A minibinder against an SRPBCC family protein

The starting design was a 69-residue minibinder that laid two helices against a largely hydrophobic helical surface of its target, an SRPBCC family protein, and ran its N-terminal loop alongside a target strand. All structures and binding outcomes here were computed, not measured.

Target sequence: MLLPGDNLIPEPDSVQTMAVTISAPPAQVWPWLVQMGVDRAGLYSYTWVENGLLRLGVTNADRIHPEWQDLKVGDTIAFTPPGYPGGRRGPRVAELESCRHLVLDSSPGAPAGTVTGTWQFILHDTGDGGTRLLLRTRTGPGRPAVLRFMDFLLQPGYLFMDRAMLLGIKQRAEREVQKARVATLA

Starting binder: DITYSPDELYEKNFKESKEAGEKLYKKLKEKKKTSKDPKKIEKLLKIVKIALEIMELIEKLVKKLNKNQ

A model of the two together, with the target as the first chain:
């Protein structure tokens, strides 16, 4: 199935797609995606891994921050803080369509102009007030050998953290819908 | 391509990574027998063994988190 961002890596070495169904419309899910970043709302993963093991120094937000809703093409979503080895790093926004998709270019150490990795967040309206949130990751030729070796060592950990991120977004979006429903009944 | 739940994708990739790591470990042990530089192979064996041990720790953590849901 073709998804937004697939054309950035026409002949990928790896494609993985995970999805969760969220009982909240895309407009209630989208704000959680655009505010991500270790220097912003965090990445919604396991706090003890992020801060205890990886020492990222994040606080995962539990509300929408209006000041962090201005994400645009070309912005970097930080996965590491400035004081981290290698400095502030993270994927760059390659494509963005509000409430529809957020496509990130994650090509650390890549040859000039080559996209070697993508993070593709896609929101599909379920038609019943819900969202099917997909995370597709694609890797292509030209990734440095060190990164390929680190992927071998850390792949289960990456997926463990990605799982937490998607479930964290689901929990937050559904909680906000529940809070709004309670406020309306009161 | 197939779309997985987060748990399905984790389980699939954990199994594949563990199997690949175990195969690599066996291949390196065989290569060490005929290598001109067995110390280099021994370093790689230690790295792969550490990676396999980390995978086991991750598996224990995931089981613990799923049990506490």
């Amino acid at each position: 199935m073709l998804l937004p961002g697939d054309n950035l890596i026409p002949e990928p070495d790896s494609v993985q797609t995970m999805a969760v169904t969220i009982s909240a419309p895309p407009a209630q899910v989208w704000p959680w995606l655009v505010q991500m970043g270790v220097d912003r709302a965090g990445l919604y993963s396991y706090t003890w891994v992020e801060n205890g093991l990886l020492r990222l120094g994040v606080t995962n937000a539990d509300r929408i921050h209006p000041e962090w809703q201005d994400l645009k093409v070309g912005d970097t979503i930080a996965f590491t803080p400035p004081g981290y080895p290698g400095g502030r790093r993270g994927p760059r926004v390659a494509e963005l369509e509000s409430c529809r998709h957020l496509v990130l270019d994650s090509s650390p150490g890549a040859p000039a102009g080559t996209v070697t990795g993508t993070w593709q967040f896609i929101l599909h309206d379920t038609g019943d007030g819900g969202t099917r949130l997909l995370l597709r990751t694609r890797t292509g030729p030209g990734r440095p050998a060190v990164l390929r070796f680190m992927d071998f060592l850390l792949q289960p950990g990456y997926l463990f953290m990605d799982r937490a991120m998607l479930l964290g977004i689901k929990q937050r979006a559904e909680r906000e819908v529940q809070k709004a429903r309670v406020a309306t009944l009161a | 391509d197939i779309t997985y739940s987060p748990d399905e994708l984790y389980e699939k990739n954990f199994k594949e990574s563990k199997e690949a790591g175990e195969k690599l470990y066996k291949k390196l042990k065989e290569k060490k027998k005929t290598s001109k530089d067995p110390k280099k192979i021994e370093k790689l064996l230690k790295i792969v063994k550490i990676a396999l041990e980390i995978m086991e720790l991750i598996e224990k953590l995931v089981k613990k988190l799923n049990k506490n849901q």

In the loop, binder Tyr4 formed backbone hydrogen bonds with target Thr17 and Ala19. The first helix crossed target Met18, Leu159, Pro156 and Phe152, while the second covered Leu153, Phe160, Trp48 and Tyr46. Each trial edited the best binder so far, called the parent.

Trial 1 changed tyrosine 4 to phenylalanine, isoleucine 58 to serine and leucine 61 to lysine. Tyr4 paired with the strand, Ile58 grazed target Pro156 and Gly157, and Leu61 rested on target Trp48. Our calculations indicated that the edits disfavored complex formation. No reliable pose emerged, although a charge beside Trp48 may have been costly.

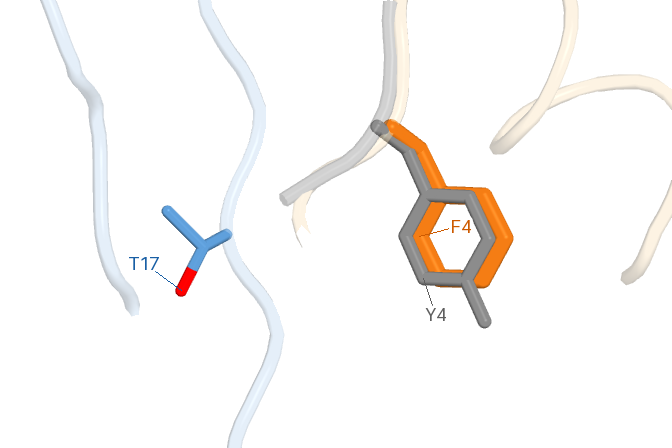
Tyrosine 4 to phenylalanine near target Thr17, with the old side chain gray, the new one orange and target residues blue. Each close-up shows one of several predicted models, with close polar atoms joined by dashes; the text goes by what most predictions agree on, which may be fewer bonds.

Trial 2 changed asparagine 13 to glutamine and phenylalanine 14 to tyrosine in the first helix. Asn13 hydrogen-bonded to target Gln16 and touched Leu159, while Phe14 lay on target Pro156. Predicted affinity came out far higher, and this became the parent. Gln13 kept both contacts and added target Gln155 and Pro156, while Tyr14 stayed on Pro156. The longer amide probably fitted better, but neither edit was tested alone.

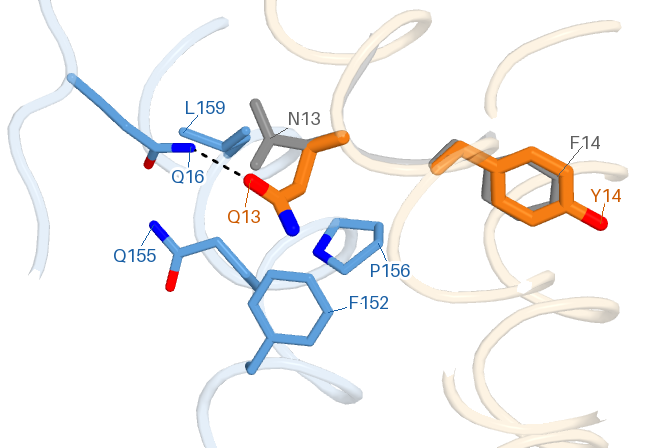
Asparagine 13 to glutamine and phenylalanine 14 to tyrosine, with target Gln16, Gln155, Pro156 and Leu159.

Trial 3 changed aspartate 1 to alanine and proline 6 to valine. Asp1 formed a salt bridge with target Arg136, and Pro6 began the first helix against target Met18, Val20 and Arg163. Binding was computed to be weaker than the parent's. Val6 traded target Val20 for Leu166 and a backbone hydrogen bond to Ala19, which perhaps could not repay the lost salt bridge and lost contacts at target Pro156 and Gly157.

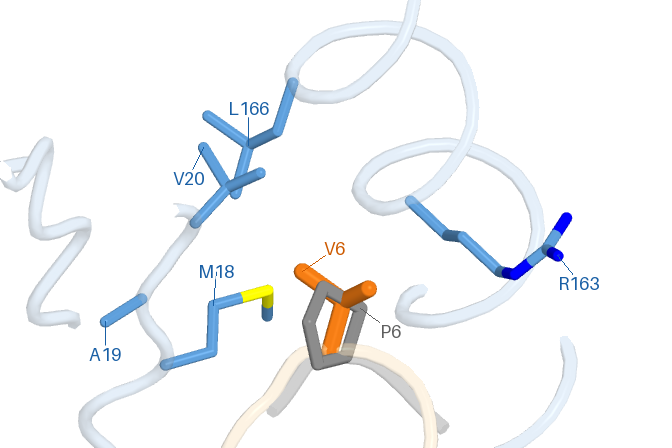
Proline 6 to valine among target Met18, Ala19, Val20, Arg163 and Leu166.

Trial 4 changed isoleucine 2 to threonine, tyrosine 4 to histidine and asparagine 66 to glutamate. Ile2 brushed target Thr17 near Tyr4's strand pairing, and Asn66 brushed target Arg163. The calculations disfavored this complex relative to the parent. The pairing survived, but Glu66 found no steady partner and binder Met55 left target Pro156. These small shifts gave no clear explanation.

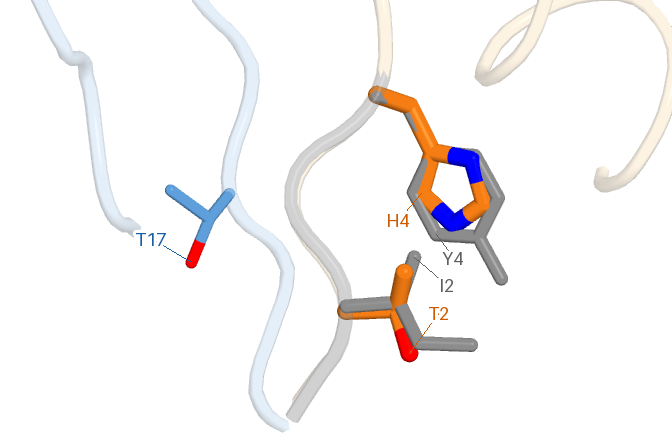
Tyrosine 4 to histidine and isoleucine 2 to threonine beside target Thr17.

Trial 5 changed aspartate 7 to tyrosine and leucine 61 to lysine. Asp7 was salt-bridged to target Arg163, and Leu61 lay on target Trp48. The edits left predicted affinity far lower. Tyr7 only skimmed Arg163, while Lys61 still met Trp48. Losing an ion pair and bringing charge to an aromatic patch could both have contributed.

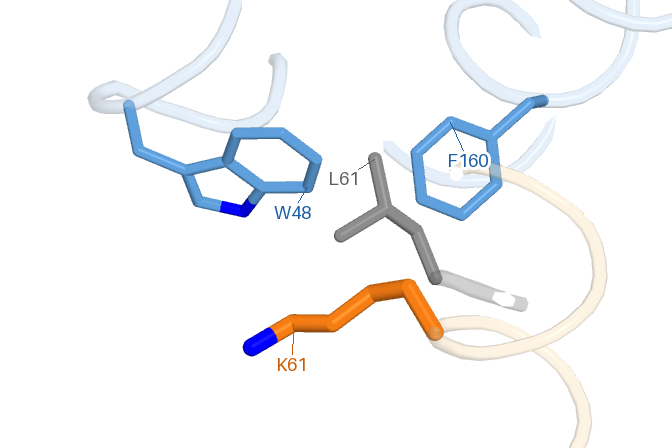
Leucine 61 to lysine near target Trp48 and Phe160.

Trial 6 changed leucine 9 to phenylalanine and leucine 65 to histidine. Leu9 nestled among target Gln16, Met18 and Leu159, and Leu65 against target Tyr46 and Phe160. Modelled binding weakened sharply, with no dependable pose. Crowding at position 9 or polarity at 65 might have been responsible.

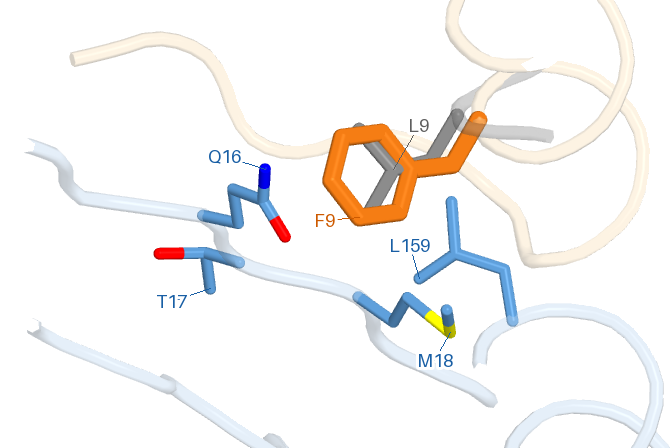
Leucine 9 to phenylalanine with target Gln16, Thr17, Met18 and Leu159.

Trial 7 changed aspartate 7 to serine and glycine 21 to methionine. Asp7 paired with target Arg163, and Gly21 was just within reach of target Leu153. Our calculations indicated that complex formation was strongly disfavored, and the binder could not be placed with confidence. Serine cannot form the salt bridge, though methionine's bulk may also have mattered.

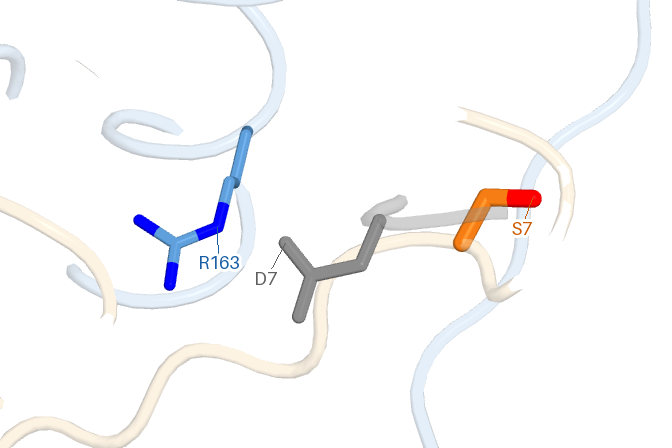
Aspartate 7 to serine near target Arg163, with the variant laid onto the parent's pose.

Trial 8 changed serine 5 to leucine in the loop and methionine 55 to glutamate in the second helix. Ser5 grazed target Ala19, and Met55 covered target Leu153 and Pro156. Predicted affinity fell steeply, and the pose changed. Leu5 paired with target Thr17, and Glu55 lay among target Phe149, Phe152 and Leu153, probably poor surroundings for a carboxylate.

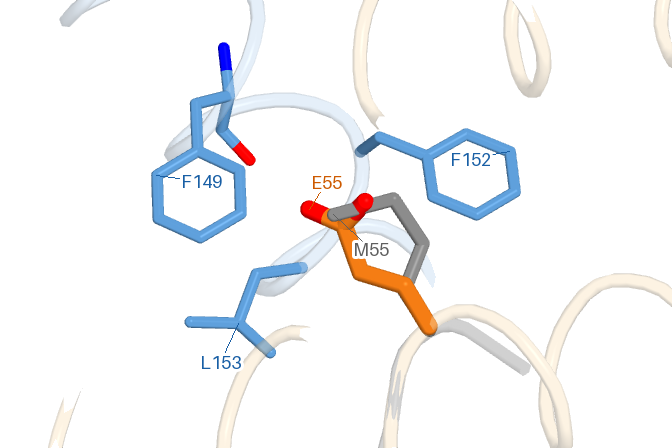
Methionine 55 to glutamate among target Phe149, Phe152 and Leu153, with the parent laid onto the new pose.

Trial 9 changed glutamine 13 to phenylalanine and serine 17 to glutamate. Gln13 hydrogen-bonded to target Gln16, and Ser17 to the backbone of target Phe152, beside Leu153 and Pro156. The computed verdict was much weaker binding, without a trustworthy pose. Both edits enlarged snug polar residues and plausibly sacrificed their hydrogen bonds.

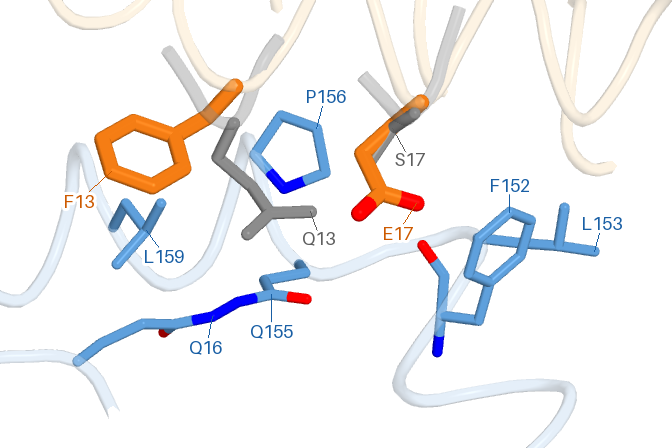
Glutamine 13 to phenylalanine and serine 17 to glutamate, with target Gln16, Phe152, Leu153 and Pro156.

Trial 10 changed glutamate 16 to serine and serine 17 to tyrosine. Glu16 hardly met target Phe152, whose backbone Ser17 bonded. The calculations strongly disfavored this complex and gave no convincing pose. Together with trial 9, this suggested little room at position 17, although both trials carried a second edit.

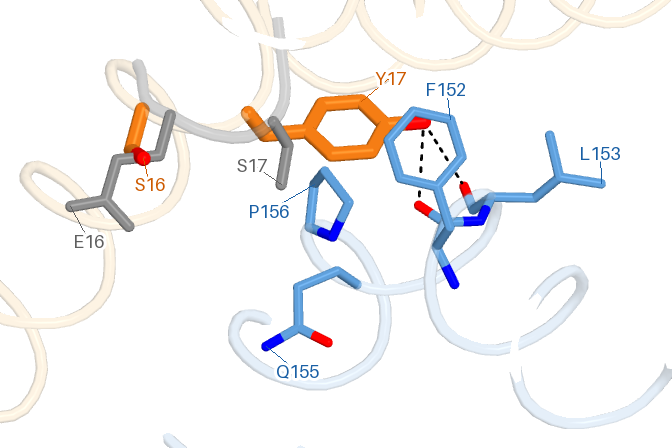
Serine 17 to tyrosine and glutamate 16 to serine, with target Phe152, Leu153, Gln155 and Pro156.

Trial 11 changed tyrosine 10 to histidine and leucine 61 to glutamate. The old residues touched target Pro156 and Trp48, respectively. Expected affinity was lower. Both contacts persisted and Glu61 added target Phe160, but binder Tyr14, Met55 and Ile58 lost contacts along the target helix. Greater polarity may have loosened this hydrophobic interface.

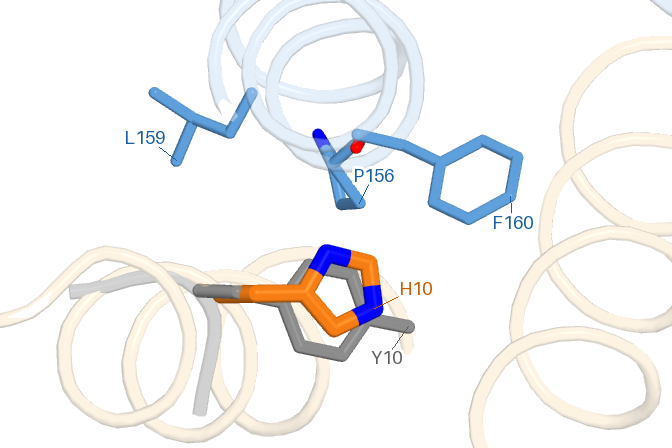
Tyrosine 10 to histidine near target Pro156, Leu159 and Phe160.

Trial 12 changed proline 6 to phenylalanine and isoleucine 58 to tyrosine. Pro6 sat against target Met18, Val20 and Arg163, and Ile58 against target Gly157 and Phe160. Modelled binding was far weaker, with no settled pose. Either ring may have been too large for its site.

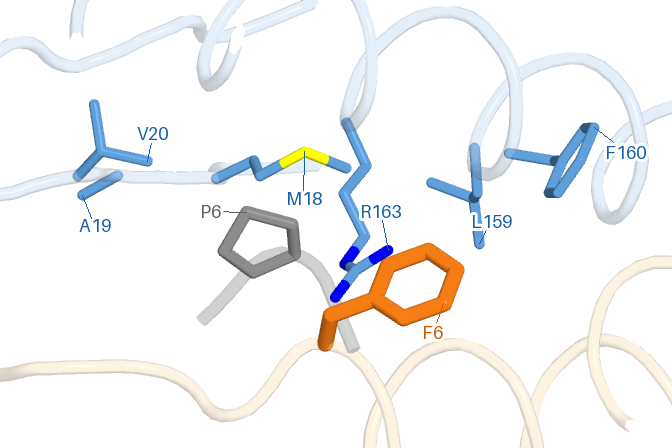
Proline 6 to phenylalanine with target Met18, Val20, Phe160 and Arg163.

Trial 13 changed tyrosine 10 to phenylalanine, isoleucine 47 to alanine and isoleucine 58 to serine. Tyr10 touched target Pro156, Ile47 target Met150, and Ile58 target Gly157 and Phe160. Our calculations indicated that the edits strongly favored complex formation, and all three passed into the parent. Phe10 added target Phe160, Ser58 kept it, and Ala47 nearly let go of Met150. Binder Ser17, Val48 and Leu61 gained packing against target Phe152, Leu153 and Phe160, respectively. Smaller side chains may have let the helices settle closer. Ser58 had also appeared in the unfavorable trial 1, so its own contribution remained uncertain.

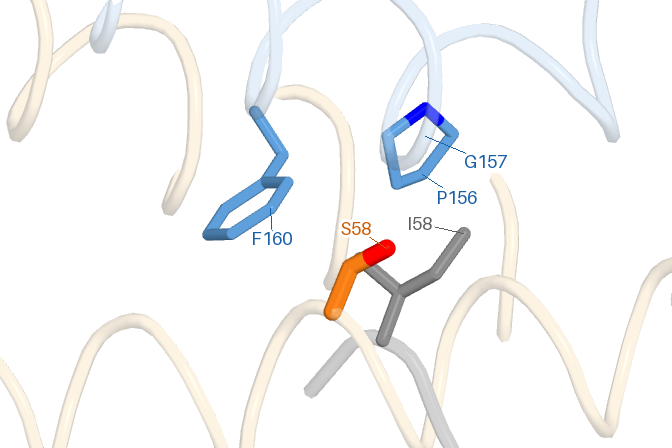
Isoleucine 58 to serine opposite target Pro156, Gly157 and Phe160.

Trial 14 changed methionine 55 to alanine and valine 62 to leucine. Met55 lay on target Leu153 and Pro156, and Val62 on target Phe160. Predicted affinity rose, and this became the parent. Ala55 kept only Pro156, Leu62 added target Arg163, and binder Ser17 and Ala51 gained target Leu153 and Leu154, respectively. Less bulk mid-helix and more reach farther along probably improved the fit.

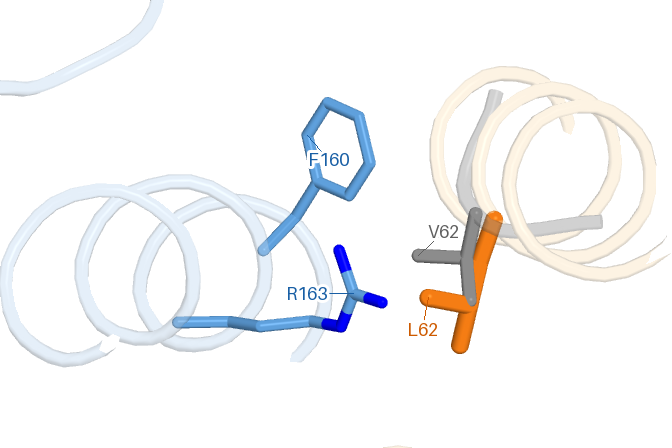
Valine 62 to leucine beside target Phe160 and Arg163.

Trial 15 changed isoleucine 2 to phenylalanine and valine 48 to isoleucine. Ile2 skimmed target Thr17, and Val48 touched target Leu153. Computed binding was about the same, so the parent stayed. Both new residues repeated the old contacts. Binder Gln13 regained target Pro156, while binder Asp1 and Ala20 lost target Arg136 and Phe152, changes that may have offset one another.

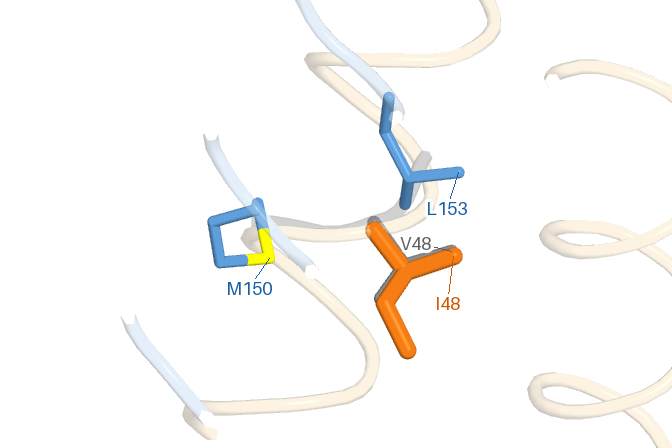
Valine 48 to isoleucine near target Met150 and Leu153.

The best design came from trial 14 and was predicted to bind far better than the start. It carried Phe10, Gln13, Tyr14, Ala47, Ala55, Ser58 and Leu62.

Final binder: DITYSPDELFEKQYKESKEAGEKLYKKLKEKKKTSKDPKKIEKLLKAVKIALEIAELSEKLLKKLNKNQ

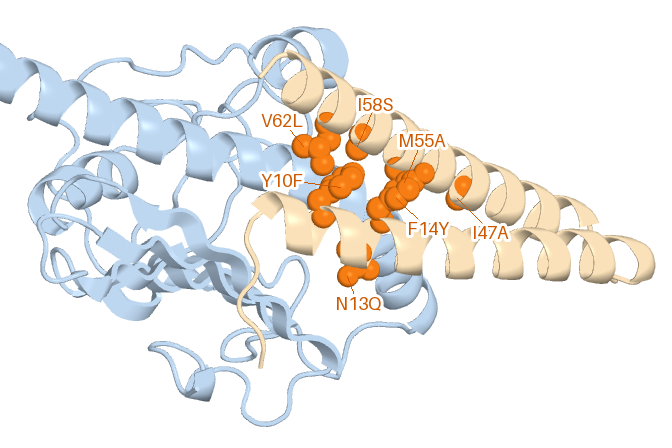
The whole final complex, with the target pale blue, the binder pale orange and side chains that differ from the start as orange spheres.

The predictions favored a binder that fitted closely around the target helix from Phe149 to Arg163, though paired and triple edits left each position's role an inference. Hydrophobic binder residues carried the packing: Pro6 and Leu9 on target Met18, the rings of Phe10 and Tyr14 on target Pro156, and leucines 61, 62 and 65 around target Phe160. The favored polar anchors were binder Tyr4's backbone on the target strand, Asp7 on target Arg163, Gln13 on target Gln16 and Ser17 on the backbone of target Phe152. Small side chains suited binder positions 47, 55 and 58 in combination. The predictions argued against large rings at 6, 9, 13, 17 and 58, charge at 17, 55 and 61, and giving up Asp7.